The target is the molybdopterin synthase sulfur carrier subunit from Methanobacteriales.

Target sequence: MVNVKFLARFRDITGKRSVSIEHNGSISDLMNTLTEKYGNEFKDALFDKKGNLRDYMKIIVNGEDVESNGGLESNVENNDEVVIFQTIAGG

Starting nanobody, numbered sequentially along the chain: DVQLVESGGGLVQAGGSLRLSCAASGFTVSTYYDYWGRQAPGKGREWVSGIYSISGKTAYASSVKGRFTISRDNAKNTLYLQMNNLKPEDTALYYCARITLSGDFEPYWGQGTQVTVSS

All structures and binding effects here are model predictions, and experiments might show otherwise.

The first mutant carries Y33F in the binder's CDR1, and its predicted effect on binding is negative. Y33 rests against target F85 and T87, whereas the mutant cannot be placed reliably on the target. Phenylalanine lacks only the hydroxyl, so that group may matter, although the starting contacts do not show why.

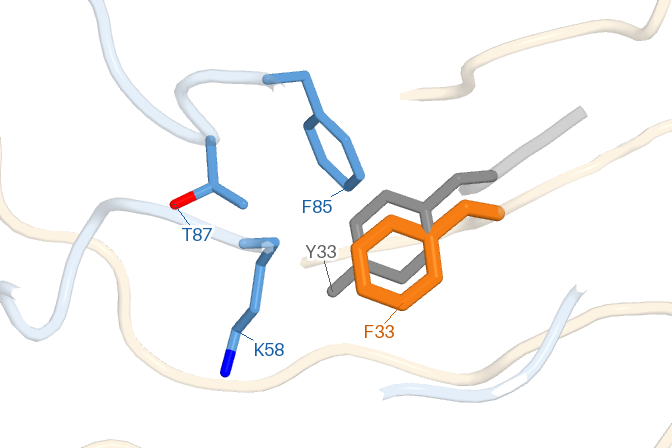
Y33F beside target K58, F85 and T87, with the old side chain gray, the new one orange and target residues blue. The close-ups each come from a single predicted structure, whose polar contacts are dashed; some don't hold up in repeat predictions, and the text doesn't count them.

The D104K mutant, altered in CDR3, is predicted to bind more weakly than the incumbent, the best design so far. D104 hydrogen-bonds through its backbone to target R17, and the mutant has no dependable pose. Lysine offers the same backbone, so the likelier problem is a positive charge near that arginine.

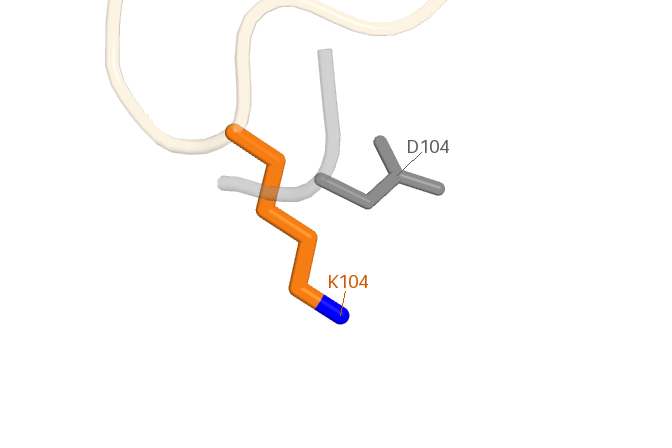
D104K, with no target residue close enough to be drawn.

In the Y33G mutant, the modelled interaction with the target is greatly weakened. No convincing complex emerges. Glycine removes the whole ring that lies against target F85 and T87, which probably leaves a gap and may loosen the loop.

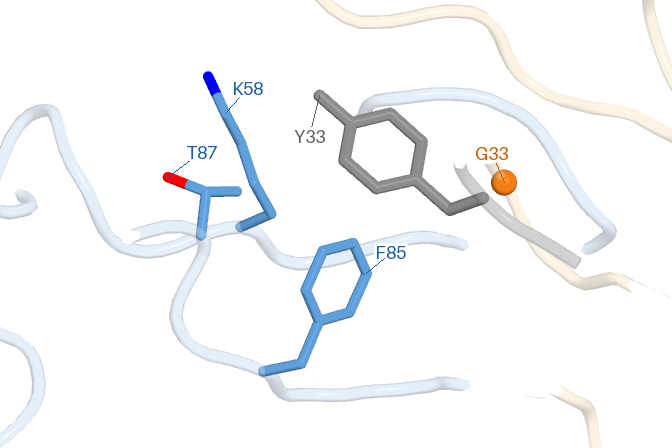
Y33G laid onto the earlier design's pose, with target K58, F85 and T87.

On this prediction, Y33F, Y52N and E106R together would make binding much weaker. In the incumbent, Y33 meets target F85 and T87, Y52 meets target I60 and D65, and E106 forms salt bridges with target R11 and R17. Charge reversal at 106 is a plausible culprit, but the mutant's pose is uncertain and the effects cannot be separated.

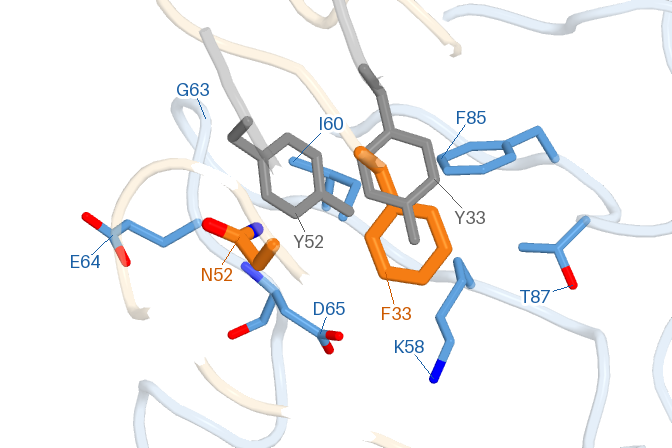
Y33F and Y52N among target K58, I60, D65, F85 and T87.

The computed effect of Y52S, in CDR2, is positive. Tyrosine lies against target I60 and D65, while serine hydrogen-bonds to target E64 and the backbone of G63. Binder Y33 leaves target T87, settles against I60 and D65, and hydrogen-bonds to D65. The smaller residue apparently suits this polar loop and makes room for its neighbour. Y52S is carried forward.

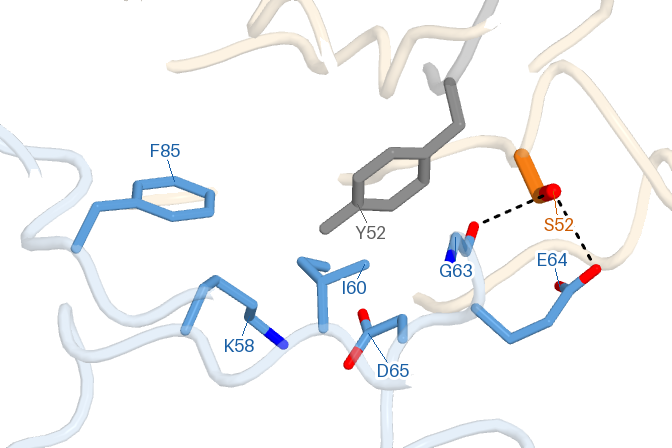
Y52S with target I60, G63, E64 and D65.

The mutant combining Y33R, Y35W and L101Y is expected to be a far weaker binder than the new incumbent. It replaces Y33 at target I60 and D65, Y35 with its hydrogen bond to the target T87 backbone, and L101 at target G63 and V83. The longer or bulkier side chains may not fit, but there is no trustworthy pose to confirm this.

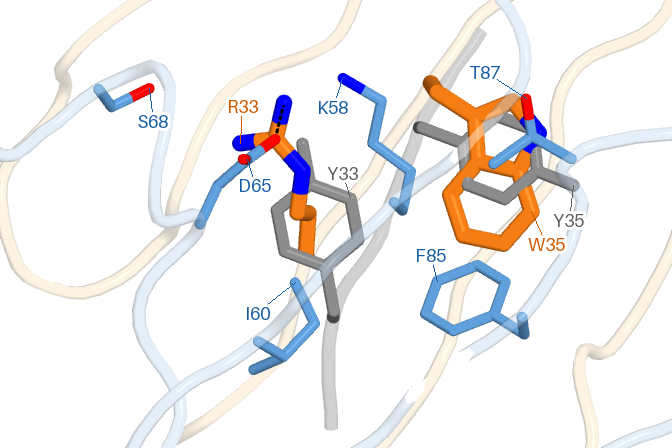
Y33R and Y35W near target I60, D65, F85 and T87.

With K57R, I99V and F105Y, the predicted interaction is strengthened. In CDR2, R57 keeps the hydrogen bond to target N69 and adds packing against S68. In CDR3, V99 retains target F85 but gives up L7. Y105 preserves the ring's contacts with target K5, E81 and V83 and its own backbone bond to R11, while adding a hydrogen bond to E81. Binder Y33 also gains target K58. No mutation can be credited alone, and all three pass into the incumbent.

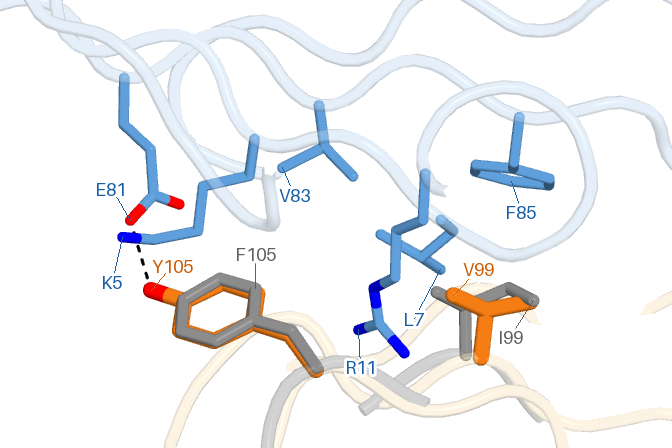
F105Y and I99V with target K5, L7, R11, E81, V83 and F85.

By the model's account, Y35L, S52L and I54N would make binding weaker. L35 still touches target T87, but its side chain cannot hydrogen-bond to the backbone there. L52 trades a hydrogen bond with target E64 for packing against E64 and D65, and N54 bonds to the backbone of target G63, where isoleucine packs. Binder Y33 also loses target I60 and D65. The losses seem to outweigh the gains.

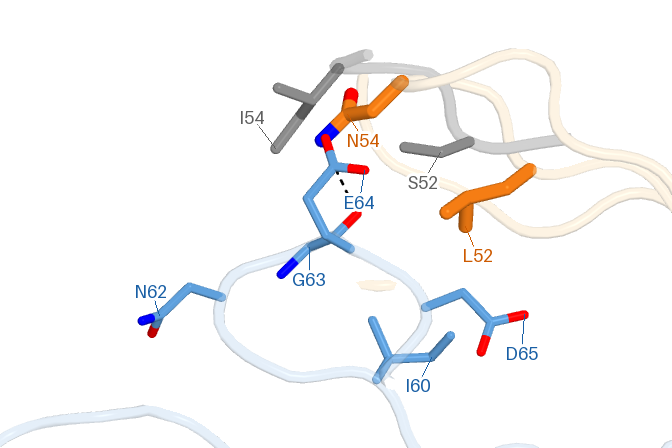
S52L and I54N beside target G63, E64 and D65.

The effect of E106I on predicted binding is strongly negative. This CDR3 glutamate pairs with target R11 and R17, whereas isoleucine makes no lasting contact, and binder framework residue R45 also comes away from target A89. As a single mutation, it is good evidence that these arginines favor an acidic partner.

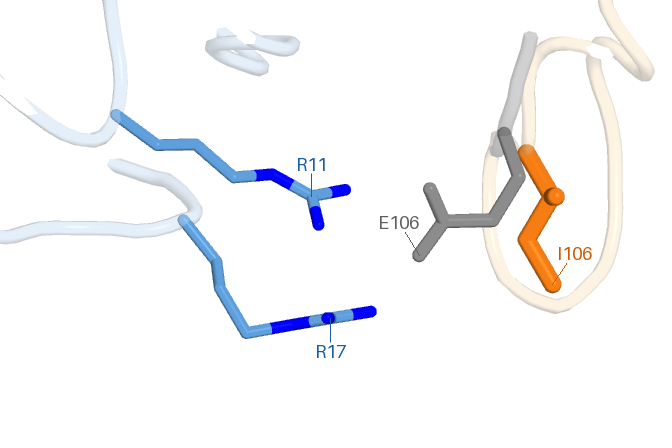
E106I with target R11 and R17.

The mutant bearing S55T, L101H and P107R is computed to bind less well than the incumbent. T55 merely rests against target E64, to which serine hydrogen-bonds. L101 covers target I60, G63 and V83, while H101 only grazes E81. R107 replaces proline's faint contact with target L7 by a hydrogen bond to the Q86 backbone, which apparently does not repay the losses.

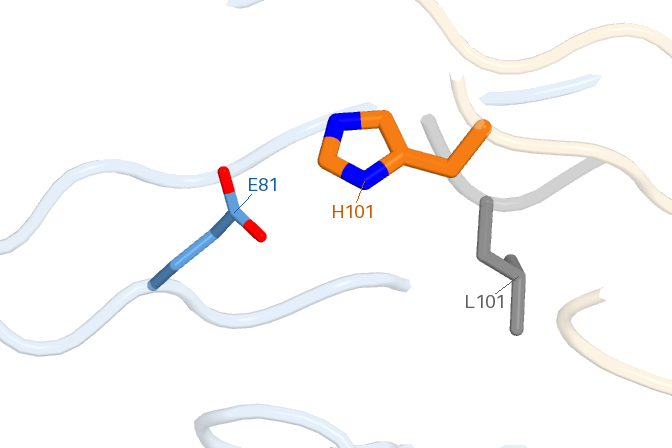
L101H near target E81, with the old binder laid onto the new pose.

In the mutant with S52N, V99I and P107E, the modelled interaction is much weakened. Binder position 52 switches its hydrogen bond from target E64 to the G63 backbone, I99 regains target L7, and E107 brushes target Q86 instead of L7. Binder I54 loses target G63, binder S55 loses its backbone bond to target E64, and binder R45 loses target A89. A disturbed CDR2 may contribute, though this combination cannot establish it.

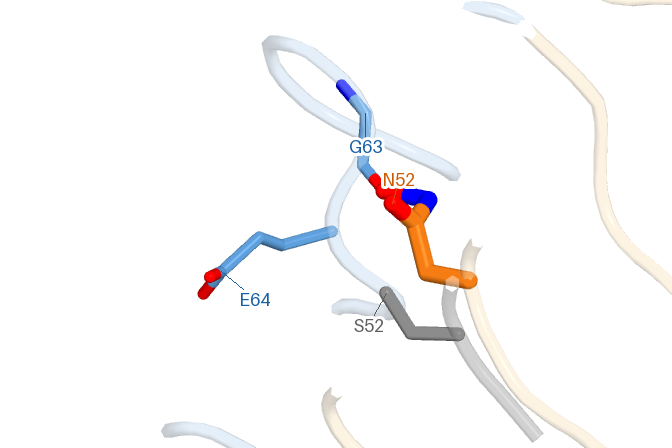
S52N with target G63 and E64.

On this prediction, S52T would make binding stronger. Threonine packs against target E64 and D65 in place of serine's hydrogen bond to E64. Binder Y33 loses its packing and hydrogen bond with target D65, and binder S55 loses its backbone bond to target E64. The added methyl group may fill a small space, but the contacts alone do not explain the gain. S52T joins the incumbent.

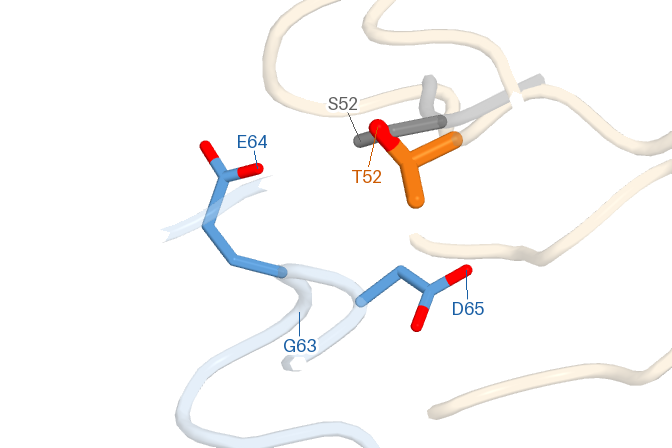
S52T with target G63, E64 and D65.

Y35N has a strongly negative effect on computed binding. The CDR1 tyrosine lies against target T87 and hydrogen-bonds to its backbone, while asparagine scarcely reaches T87 and I88. Polarity alone seems insufficient, and the side chain probably needs the ring's length to deliver its polar group.

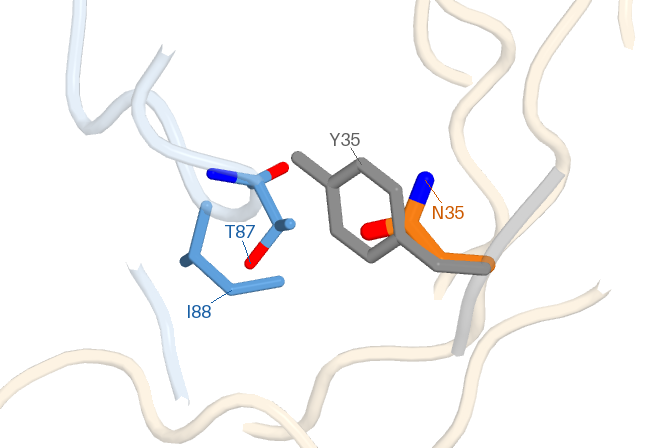
Y35N with target T87 and I88.

The T52N mutant is predicted to be a much weaker binder than the incumbent. Packing against target E64 and D65 gives way to a hydrogen bond with the backbone of target G63. The longer amide presumably fits this loop less well than a compact hydroxyl side chain, so a new hydrogen bond need not be an improvement.

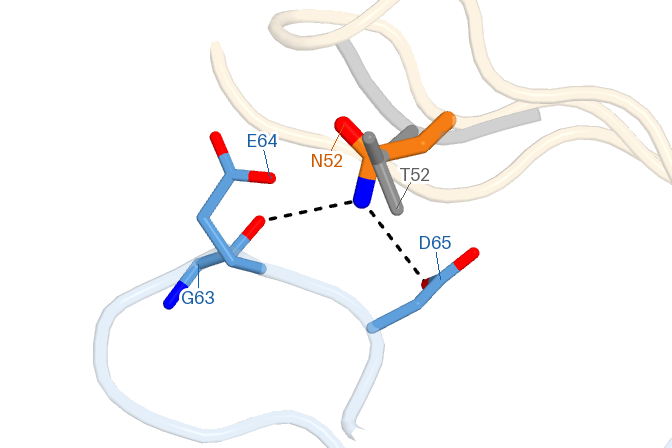
T52N with target G63, E64 and D65.

In the I54R mutant, the predicted interaction is essentially preserved. Isoleucine sits against target G63 and E64, whereas arginine hydrogen-bonds to the N62 backbone. Further hydrogen bonds link binder R45 to the target A89 backbone, and binder T52 and the S55 backbone to target E64. These appear to balance the lost packing, and the incumbent keeps I54.

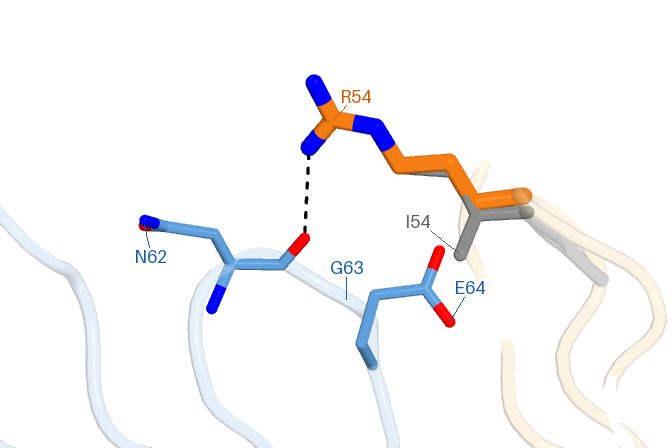
I54R with target N62, G63 and E64.

As modelled, S55D, V99I and P107E would make binding far weaker. D55 puts a negative charge beside target E64, where serine offers a hydrogen bond, and binder T52 loses target D65. I99 adds target L7 to its contact with F85, and E107 just reaches target Q86, where proline has no steady partner. Repulsion at 55 is plausible, but V99I and P107E also occur together in an earlier mutant that fares badly and may share the blame.

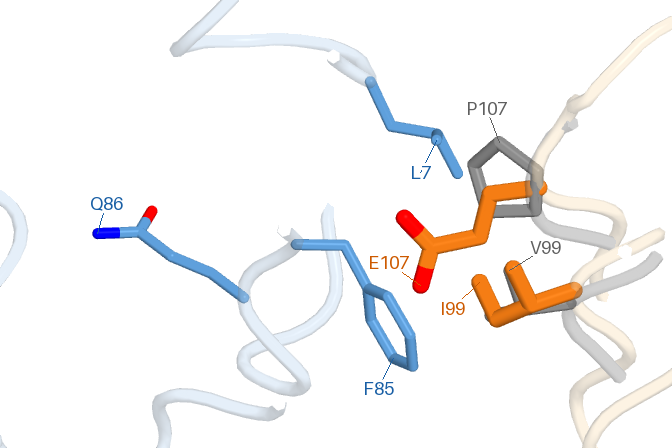
V99I and P107E with target L7, F85 and Q86.

The best design of the series carries Y52T, K57R, I99V and F105Y relative to the start. It is predicted to bind far better, and its interface is modelled with confidence.

Final sequence: DVQLVESGGGLVQAGGSLRLSCAASGFTVSTYYDYWGRQAPGKGREWVSGITSISGRTAYASSVKGRFTISRDNAKNTLYLQMNNLKPEDTALYYCARVTLSGDYEPYWGQGTQVTVSS

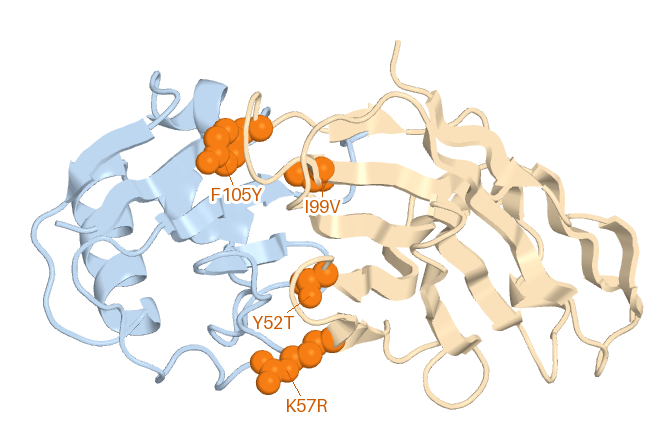
The final complex, with the target pale blue, the binder pale orange and side chains that differ from the start as orange spheres.

For this target, the predictions favor a binder with tyrosines at 33 and 35, the first against target K58 and F85 and the second reaching the T87 backbone, with framework W47 also covering target K58 and T87. In CDR3 they favor acidic residues, with E106 pairing with target R11 and R17 and D104 near R17. Binder V99, L101 and Y105 cover the target's strands at F85, I60 and V83, and Y105 bonds to target E81, although these three positions are varied only in combinations.

In CDR2, the predictions favor a small hydroxyl residue at 52, with threonine ahead of serine, against target E64 and D65. The best design also offers hydrogen bonds from S55 to target E64 and from R57 to target N69, while position 54 accepts isoleucine or arginine. The predictions argue against shortening the tyrosines at 33 and 35, placing tyrosine or asparagine at 52, reversing the charge at 104, removing the acid at 106 and, less certainly, setting an acid beside target E64.